Designing a minibinder against an Rrf2 family transcriptional regulator

A tyrosine on a short strand is the landmark of this site. Beside it lie a threonine- and glycine-rich turn and a helix with small and hydrophobic side chains, and arginines stand nearby. The target is an Rrf2 family transcriptional regulator from Verrucomicrobiaceae, possibly one domain of it, and the binder has 94 residues. All structures and binding effects here are computed, and none is measured.

Target sequence: MLKIGKLAQQAIAAASYLAEQYDEDETRVSAREIADARDLPRPVVAKVLAQLSLHGITSGTTGPSGGYRLARPPENVSLHEIVAVFERPDVRPMCPFGPNWCGSGPPCPMHEAIARVSHDVERFLQKQNLGPFRGLRSSPARSEPADGKP

Starting binder: GKSISAAALKRILREYRDEAEENGDEKSAFILSYYLMEFENADDDEEDVVEWLIAAFGLRDGDEEEYEDFMENGGGFSEETAEKIAEAILEEIN

Structure prediction before any mutation:
Amino acid sequence: MLKIGKLAQQAIAAASYLAEQYDEDETRVSAREIADARDLPRPVVAKVLAQLSLHGITSGTTGPSGGYRLARPPENVSLHEIVAVFERPDVRPMCPFGPNWCGSGPPCPMHEAIARVSHDVERFLQKQNLGPFRGLRSSPARSEPADGKP
Amino acid sequence: GKSISAAALKRILREYRDEAEENGDEKSAFILSYYLMEFENADDDEEDVVEWLIAAFGLRDGDEEEYEDFMENGGGFSEETAEKIAEAILEEIN
Repeated sequence: MLKIGKLAQQAIAAASYLAEQYDEDETRVSAREIADARDLPRPVVAKVLAQLSLHGITSGTTGPSGGYRLARPPENVSLHEIVAVFERPDVRPMCPFGPNWCGSGPPCPMHEAIARVSHDVERFLQKQNLGPFRGLRSSPARSEPADGKP
Repeated sequence: GKSISAAALKRILREYRDEAEENGDEKSAFILSYYLMEFENADDDEEDVVEWLIAAFGLRDGDEEEYEDFMENGGGFSEETAEKIAEAILEEIN
């Protein structure tokens, strides 16, 4: 896993925002707020949240207090489990020369070295969680327009 | 006309959600329920939800690159289900 896909990166961006907003009051935020906060397209956020919710990482609900939140504390959401949601069914070994070289014939001379780096990246993702994003929350007005003052 | 109403889009999504449930396709049914939930949370701007859902299905001119990216990393649905919904939307627009 030398490369994290675009959708997985966008999912981490969205989920990290939910980690910043996570509190004991079970505060929920709209897909619009997430998209604005992370400069993400609205269709991408909707897709990401539906997929993350399908896998029990986020939770969505309707109504006056509707919106999204993490389904678990940020410390209990690994980066790996987010990335894993968006892995393609047809997973190919990562290859610096592109998908049409390695796997179409004999492995290149760097195959084993690349596999080791890919394994180290995957292990890093398994060790990391969203807990650090909770600590980035330093102002009650972070989700409010009042943060426009210098 | 040249667009789809929120009522028509919701009807299409519900139809495919119910079909997915009957066929045991729980993933598609769950995803469609989530898209329908966005209409319930839209306040008074269901047209905004229509706009980004149409974009999510790759039905905007010049969105081919965005459509490929949408599908590349696991899409919302099976490619077959996504194509069926896109065709139903196009039929309603035309």

That tyrosine is Y68. The starting binder lays its second helix across Y68, the target's G60 to G63 segment and its A50 to L54 helical face. The binder's third helix meets target R32, R42, P43 and A46, and its fourth reaches L7 and K47. Each mutant is compared with the template, the best design up to that point. Mutations are always in the binder.

We begin with D to S at position 48, F to Q at position 70 and E to R at position 72. D48 forms salt bridges with target R32 and R42, F70 rests against K47, and E72 grazes R88. The set is predicted to be tolerated, and the template stays. S48 hydrogen bonds to R42, Q70 makes only glancing contacts, and R72 makes no lasting one. The original salt bridges therefore seem dispensable here.

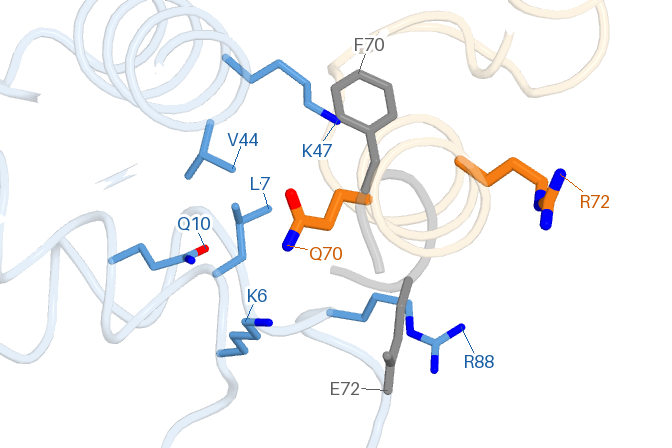
F to Q at 70 and E to R at 72 near target L7, K47 and R88, with old side chains gray, new ones orange and target residues blue. Dashes in these pictures mark polar contacts in a single prediction; the text goes by what most predictions agree on, which may be fewer bonds.

Next come Y to H at position 34, W to Y at position 52 and G to W at position 74. Y34 lies against target A50 and Y68 and hydrogen bonds to S53 and the G60 backbone. W52 covers R42, P43 and A46, while G74 brushes Q51. This mutant is predicted to boost binding greatly and becomes the template. H34 nestles against L49, A50 and Y68, Y52 adds a hydrogen bond to R42, and W74 reaches F86. Binder D44 also gains salt bridges with R32 and R42. A smaller ring at 34 and added bulk at 74 may improve the fit, but no mutation is isolated.

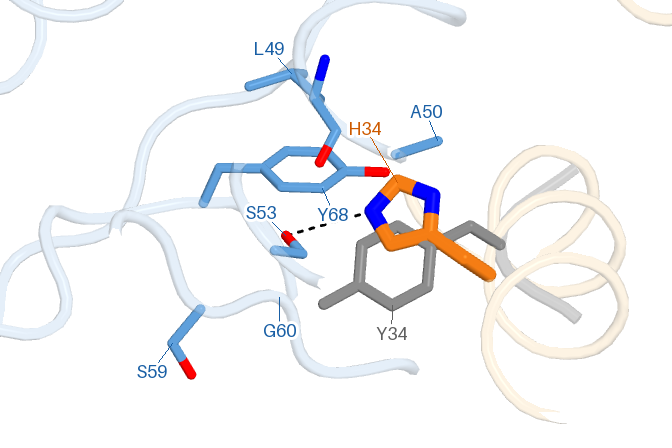
Y to H at 34, with target L49, A50, S53 and Y68.

Now take H to L at position 34 and W to G at position 74, which alter the contacts with target L49, A50 and Y68 and with F86, respectively. The pair is predicted to be severely damaging. No reliable complex emerges. The starting design docks with glycine at 74, so suspicion falls partly on the loss of a ring at 34.

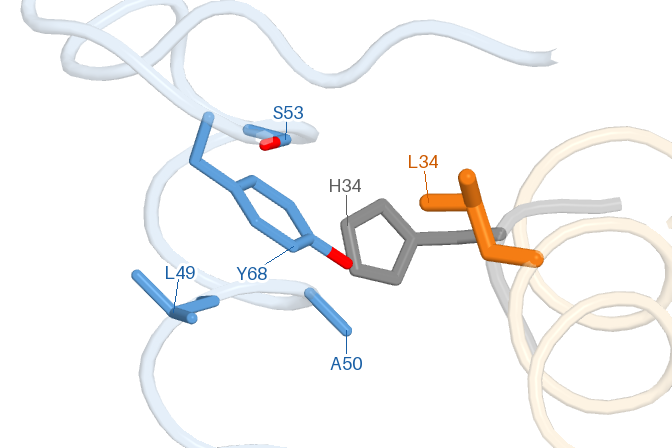
H to L at 34, with target L49, A50, S53 and Y68.

Binder E38 hydrogen bonds to target Y68, and E40 leans on T62. Changing E to M at position 38 and E to A at position 40 is predicted to diminish binding sharply. The binder's placement becomes uncertain. Methionine cannot replace a carboxylate as a partner for the tyrosine hydroxyl, a plausible cause, although shortening residue 40 may also count.

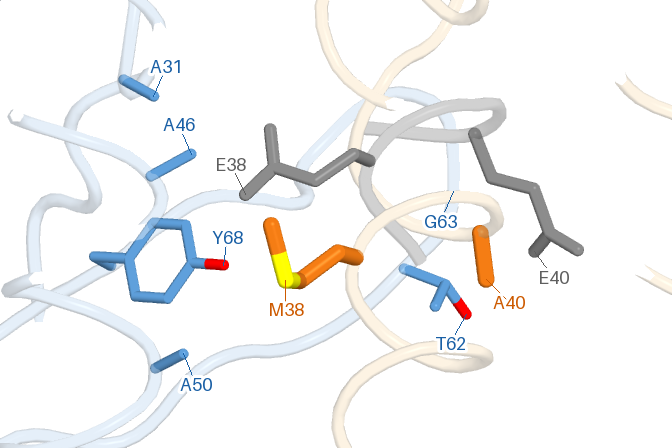
E to M at 38 and E to A at 40, with target T62 and Y68.

The next mutant carries I to L at position 31 and M to E at position 37. I31 touches target A50 and L54, and M37 spreads over G60, T61, T62 and Y68. The result is predicted to be strongly damaging. L31 keeps its predecessor's partners, whereas E37 retains only T62. This shallow surface probably suits a flexible, nonpolar side chain better than a charged one.

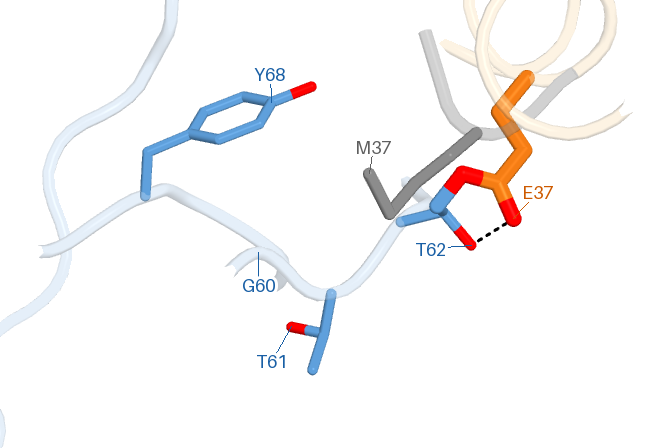
M to E at 37, with target G60, T61, T62 and Y68.

Another combines I to L at position 31, E to W at position 38 and A to D at position 56. The old residues contact target A50 and L54, Y68, and P43 and K47, respectively. Together the mutations are predicted to diminish binding greatly. The complex cannot be modelled with confidence. Tryptophan removes the carboxylate beside Y68 and aspartate brings charge against a proline, so either could be responsible.

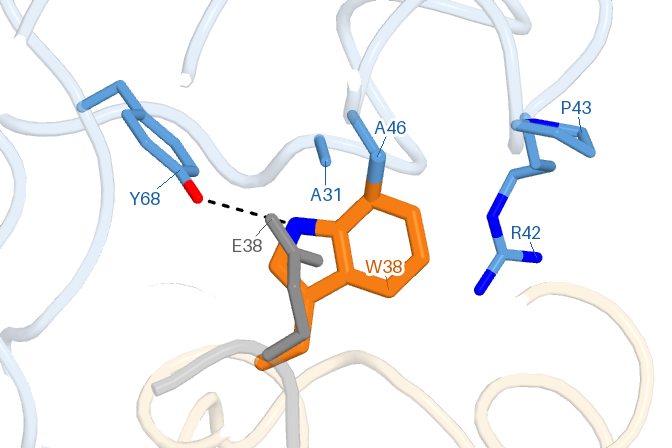
E to W at 38, with target R42, P43, A46 and Y68.

Consider V to A at position 50 and I to L at position 54, where neither third-helix residue makes lasting contact with the target. The pair is predicted to be advantageous, and this mutant becomes the template. The new residues also stay off the interface, but binder N41 gains contact with target G67 and Y68 and a backbone hydrogen bond to A31. Alanine and leucine favor helices more than beta-branched residues do, so the benefit may come through the binder's own fold.

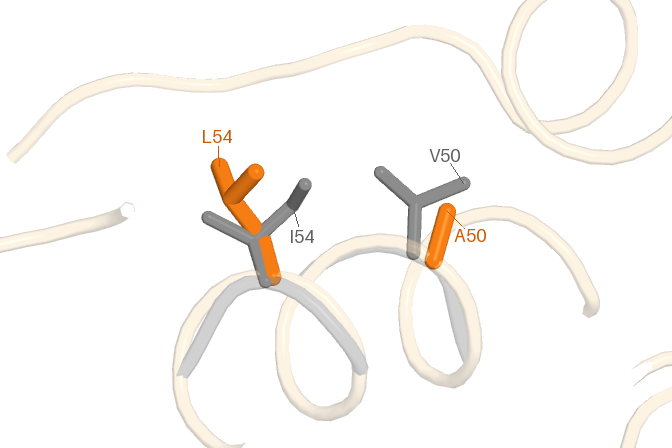
V to A at 50 and I to L at 54, with no target residue near enough to draw.

Binder K27 lies against target L54, and E40 against T62. Mutating K to M at position 27 and E to Q at position 40 is predicted to be highly damaging. Both new residues keep those partners, yet binder W74 loses its hold on target L7, Q51 and F86. The local contacts do not explain this distant effect.

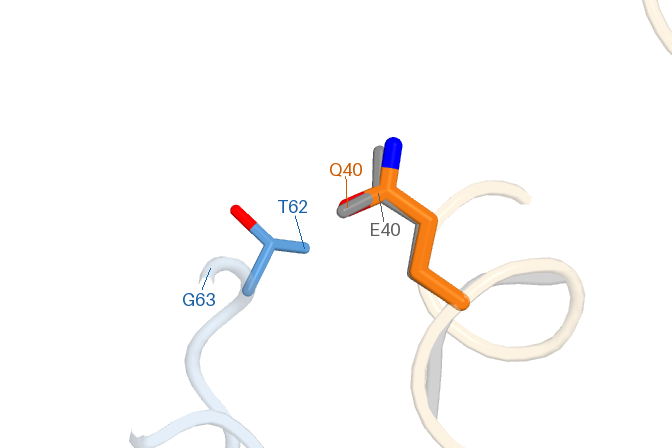
E to Q at 40, with target T62 and G63.

We turn to E to K at position 40, Y to N at position 52 and L to V at position 53. E40 meets target T62, Y52 covers R42, P43 and A46, and L53 skims A46. A large loss of binding is predicted. K40 still meets T62, but N52 reaches only R42, V53 loses contact, and binder N41 gives up hydrogen bonds to target A31 and T61. Uncovering P43 may contribute, as may putting a positive charge near an arginine-bearing surface.

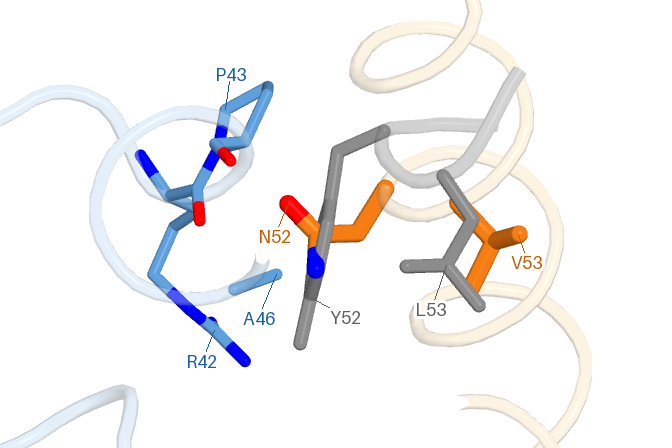
Y to N at 52 and L to V at 53, with target R42, P43 and A46.

Along the second helix, the next mutations are K to E at position 27, I to L at position 31 and Y to R at position 35. The old side chains together cover target A46, A50 and L54. The combination is predicted to diminish binding severely. No dependable docking is found. New charges probably suit this nonpolar face poorly, though the blame cannot be divided.

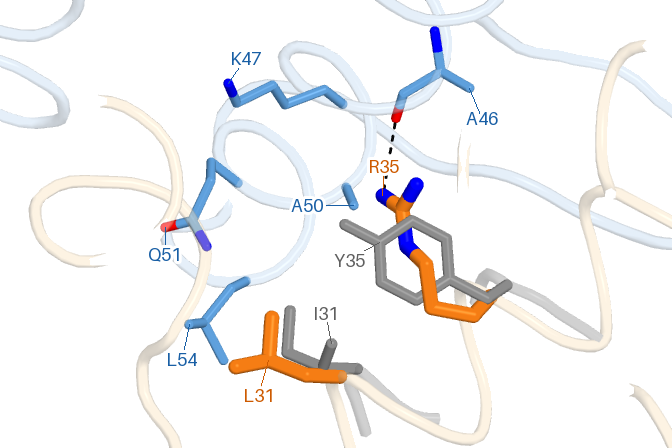
I to L at 31 and Y to R at 35, with target A46, A50 and L54.

Now compare rings, with H to F at position 34 and W to F at position 74. H34 sits among target L49, A50 and Y68 and hydrogen bonds to the A50 backbone. W74 touches L7, Q51 and F86. The pair is predicted to diminish binding. F34 fills the same place and reaches S53, but its ring cannot make the hydrogen bond, and F74 comes away from the target. Either loss could matter.

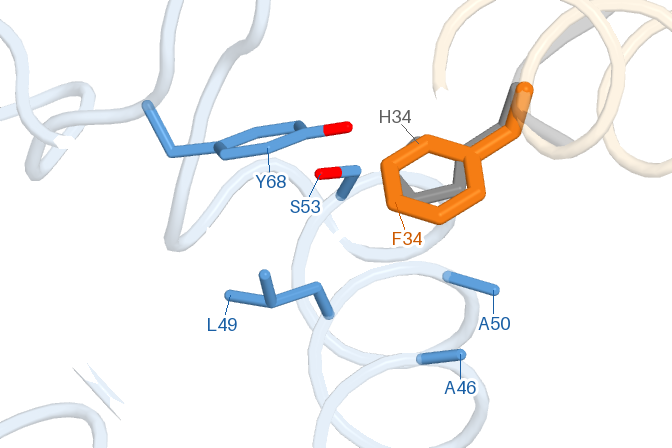
H to F at 34, with target L49, A50, S53 and Y68.

Binder N41 hydrogen bonds to the target backbone at A31, T61 and G67, and Y52 covers R42, P43 and A46. Changing N to L at position 41 and Y to V at position 52 is predicted to be tolerated, leaving the template unchanged. L41 lies against G66, G67 and Y68, and V52 keeps R42 and P43. Nonpolar contact apparently makes up for the lost hydrogen bonds, and position 52 need not be aromatic.

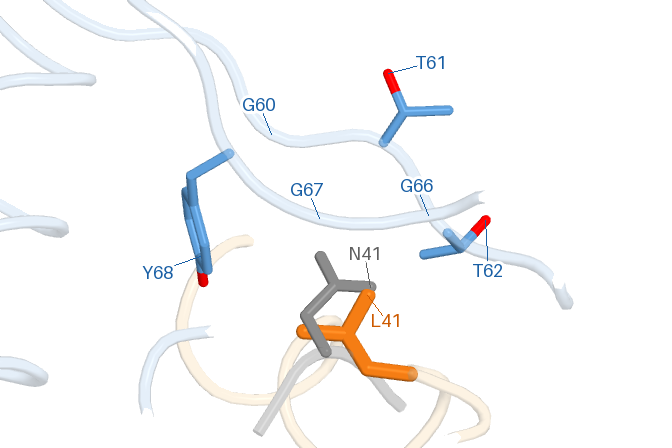
N to L at 41, with target T61, G66, G67 and Y68.

The following mutant pairs I to L at position 31 with R to E at position 60. I31 contacts target A50 and L54, while R60 sits in a loop without a regular target partner. The pair is predicted to boost binding and is carried into the template. L31 keeps the same partners and E60 gains none. Elsewhere, binder E72 gains target L7 and N73 hydrogen bonds to K47, while W74 loses L7 and E66 loses its salt bridge to K47. Added negative charge may suit this basic site. Leucine at 31 is evidently acceptable, which points to its companion mutations in the earlier losses.

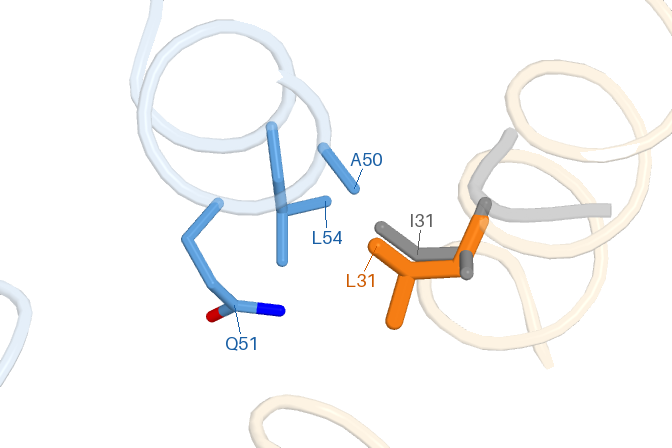
I to L at 31, with target A50, Q51 and L54.

Next are N to Q at position 41, G to H at position 75 and G to T at position 76. N41 hydrogen bonds to the target's T61 backbone, G75 bonds through its own backbone to Q51, and G76 skirts Q51 and L54. The set is predicted to be very damaging. The model finds no convincing arrangement. Glycine permits backbone angles that other residues resist, so the loop may be strained, or glutamine may be too long at 41.

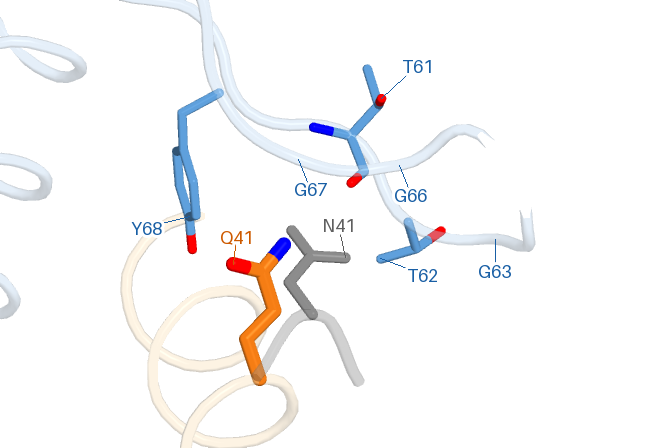
N to Q at 41, overlaid on the template's pose, with target T61, T62 and Y68.

Take D to E at position 44, N to W at position 73 and G to L at position 76. D44 forms salt bridges with target R32 and R42, N73 hydrogen bonds to K47, and G76 lies lightly by Q51 and L54. These mutations are predicted to diminish binding markedly. E44 keeps its salt bridge only to R42, W73 and L76 make no lasting contact, and binder G75 loses its bond to Q51. Both the acid's reach and the loop's shape may matter.

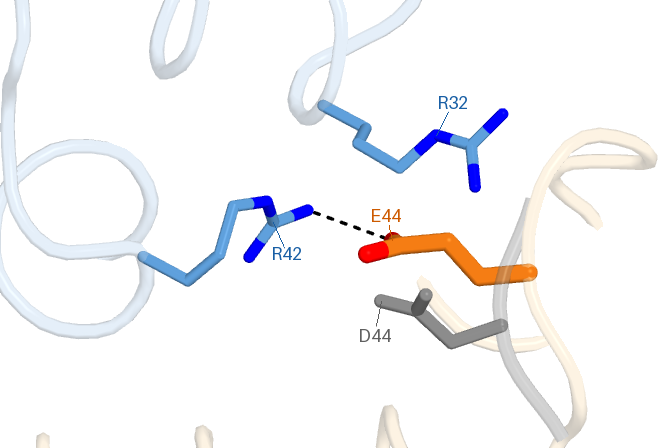
D to E at 44, with target R32 and R42.

Another mutant has E to K at position 40, D to L at position 43 and G to A at position 76. E40 touches target T62, D43 lies against R32, and G76 just reaches Q51 and L54. The outcome is predicted to be heavily damaging. K40 stays on T62, L43 leaves R32, and the binder's hydrogen bonds from N73 to K47 and G75 to Q51 vanish. Removing acids near the arginines is one likely cost, and even alanine may distort the glycine loop.

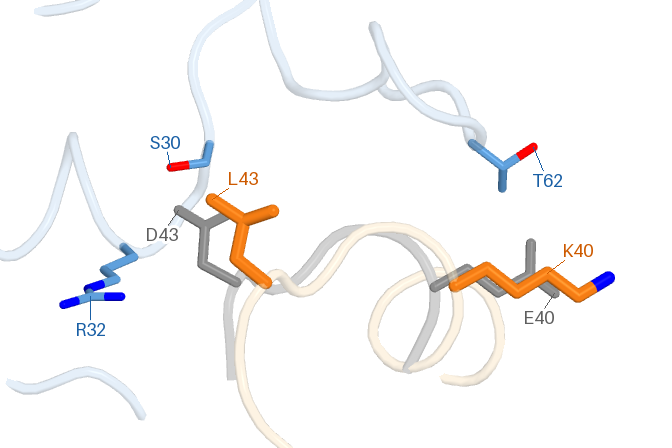
E to K at 40 and D to L at 43, with target S30, R32 and T62.

Consider N to D at position 41 and Y to F at position 52. N41 hydrogen bonds to the target's T61 backbone and touches T62 and Y68, while Y52 hydrogen bonds to R42 and covers P43 and A46. The pair is predicted to diminish binding drastically. No trustworthy binding mode remains. Since valine at 52 is tolerated alongside leucine at 41, the missing hydroxyl seems a weaker explanation than a carboxylate pressed against backbone carbonyls.

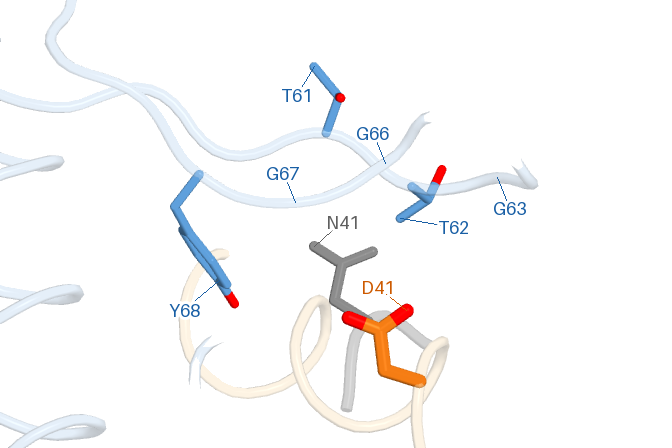
N to D at 41, overlaid on the template's pose, with target T61, T62 and Y68.

The best design overall is the template carrying L31, H34, A50, Y52, L54, E60 and W74. It is predicted to bind far better than the starting design, with a confidently modelled interface.

Final binder: GKSISAAALKRILREYRDEAEENGDEKSAFLLSHYLMEFENADDDEEDVAEYLLAAFGLEDGDEEEYEDFMENWGGFSEETAEKIAEAILEEIN

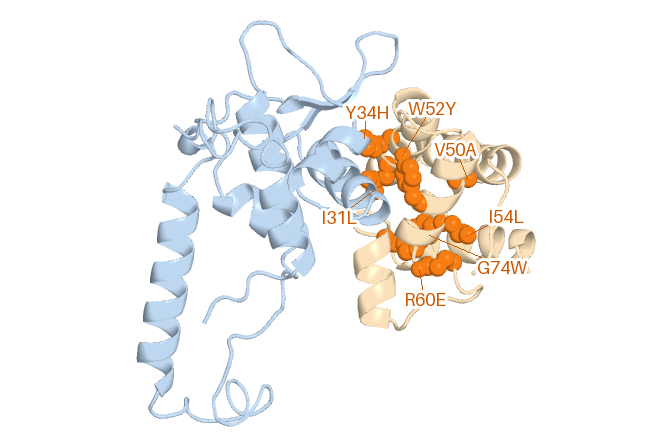
The whole final complex, with the target pale blue, the binder pale orange and side chains that differ from the start as orange spheres.

What does this target want? Most mutations come in groups, so these preferences are inferences. The predictions favor a second helix that covers the target's A50 to L54 face with the binder's F30, L31, Y35 and K27. Around target Y68 they favor histidine at 34, methionine at 37, glutamate at 38 and an uncharged asparagine or leucine at 41. Glutamate at 40 is worth keeping, since every mutant that replaces it fares much worse.

Near target R32 and R42, the predictions favor aspartates at binder positions 43 and 44. Over target P43 they favor tyrosine at 52, with valine a possible substitute, and alanines at 55 and 56. Toward target K47 and Q51 they favor asparagine at 73, tryptophan at 74 and glycines at 75 and 76. They argue against new charges on the nonpolar patches, an acid at 41, stripping the acids at 38, 40 and 43, and adding side chains to the glycine loop.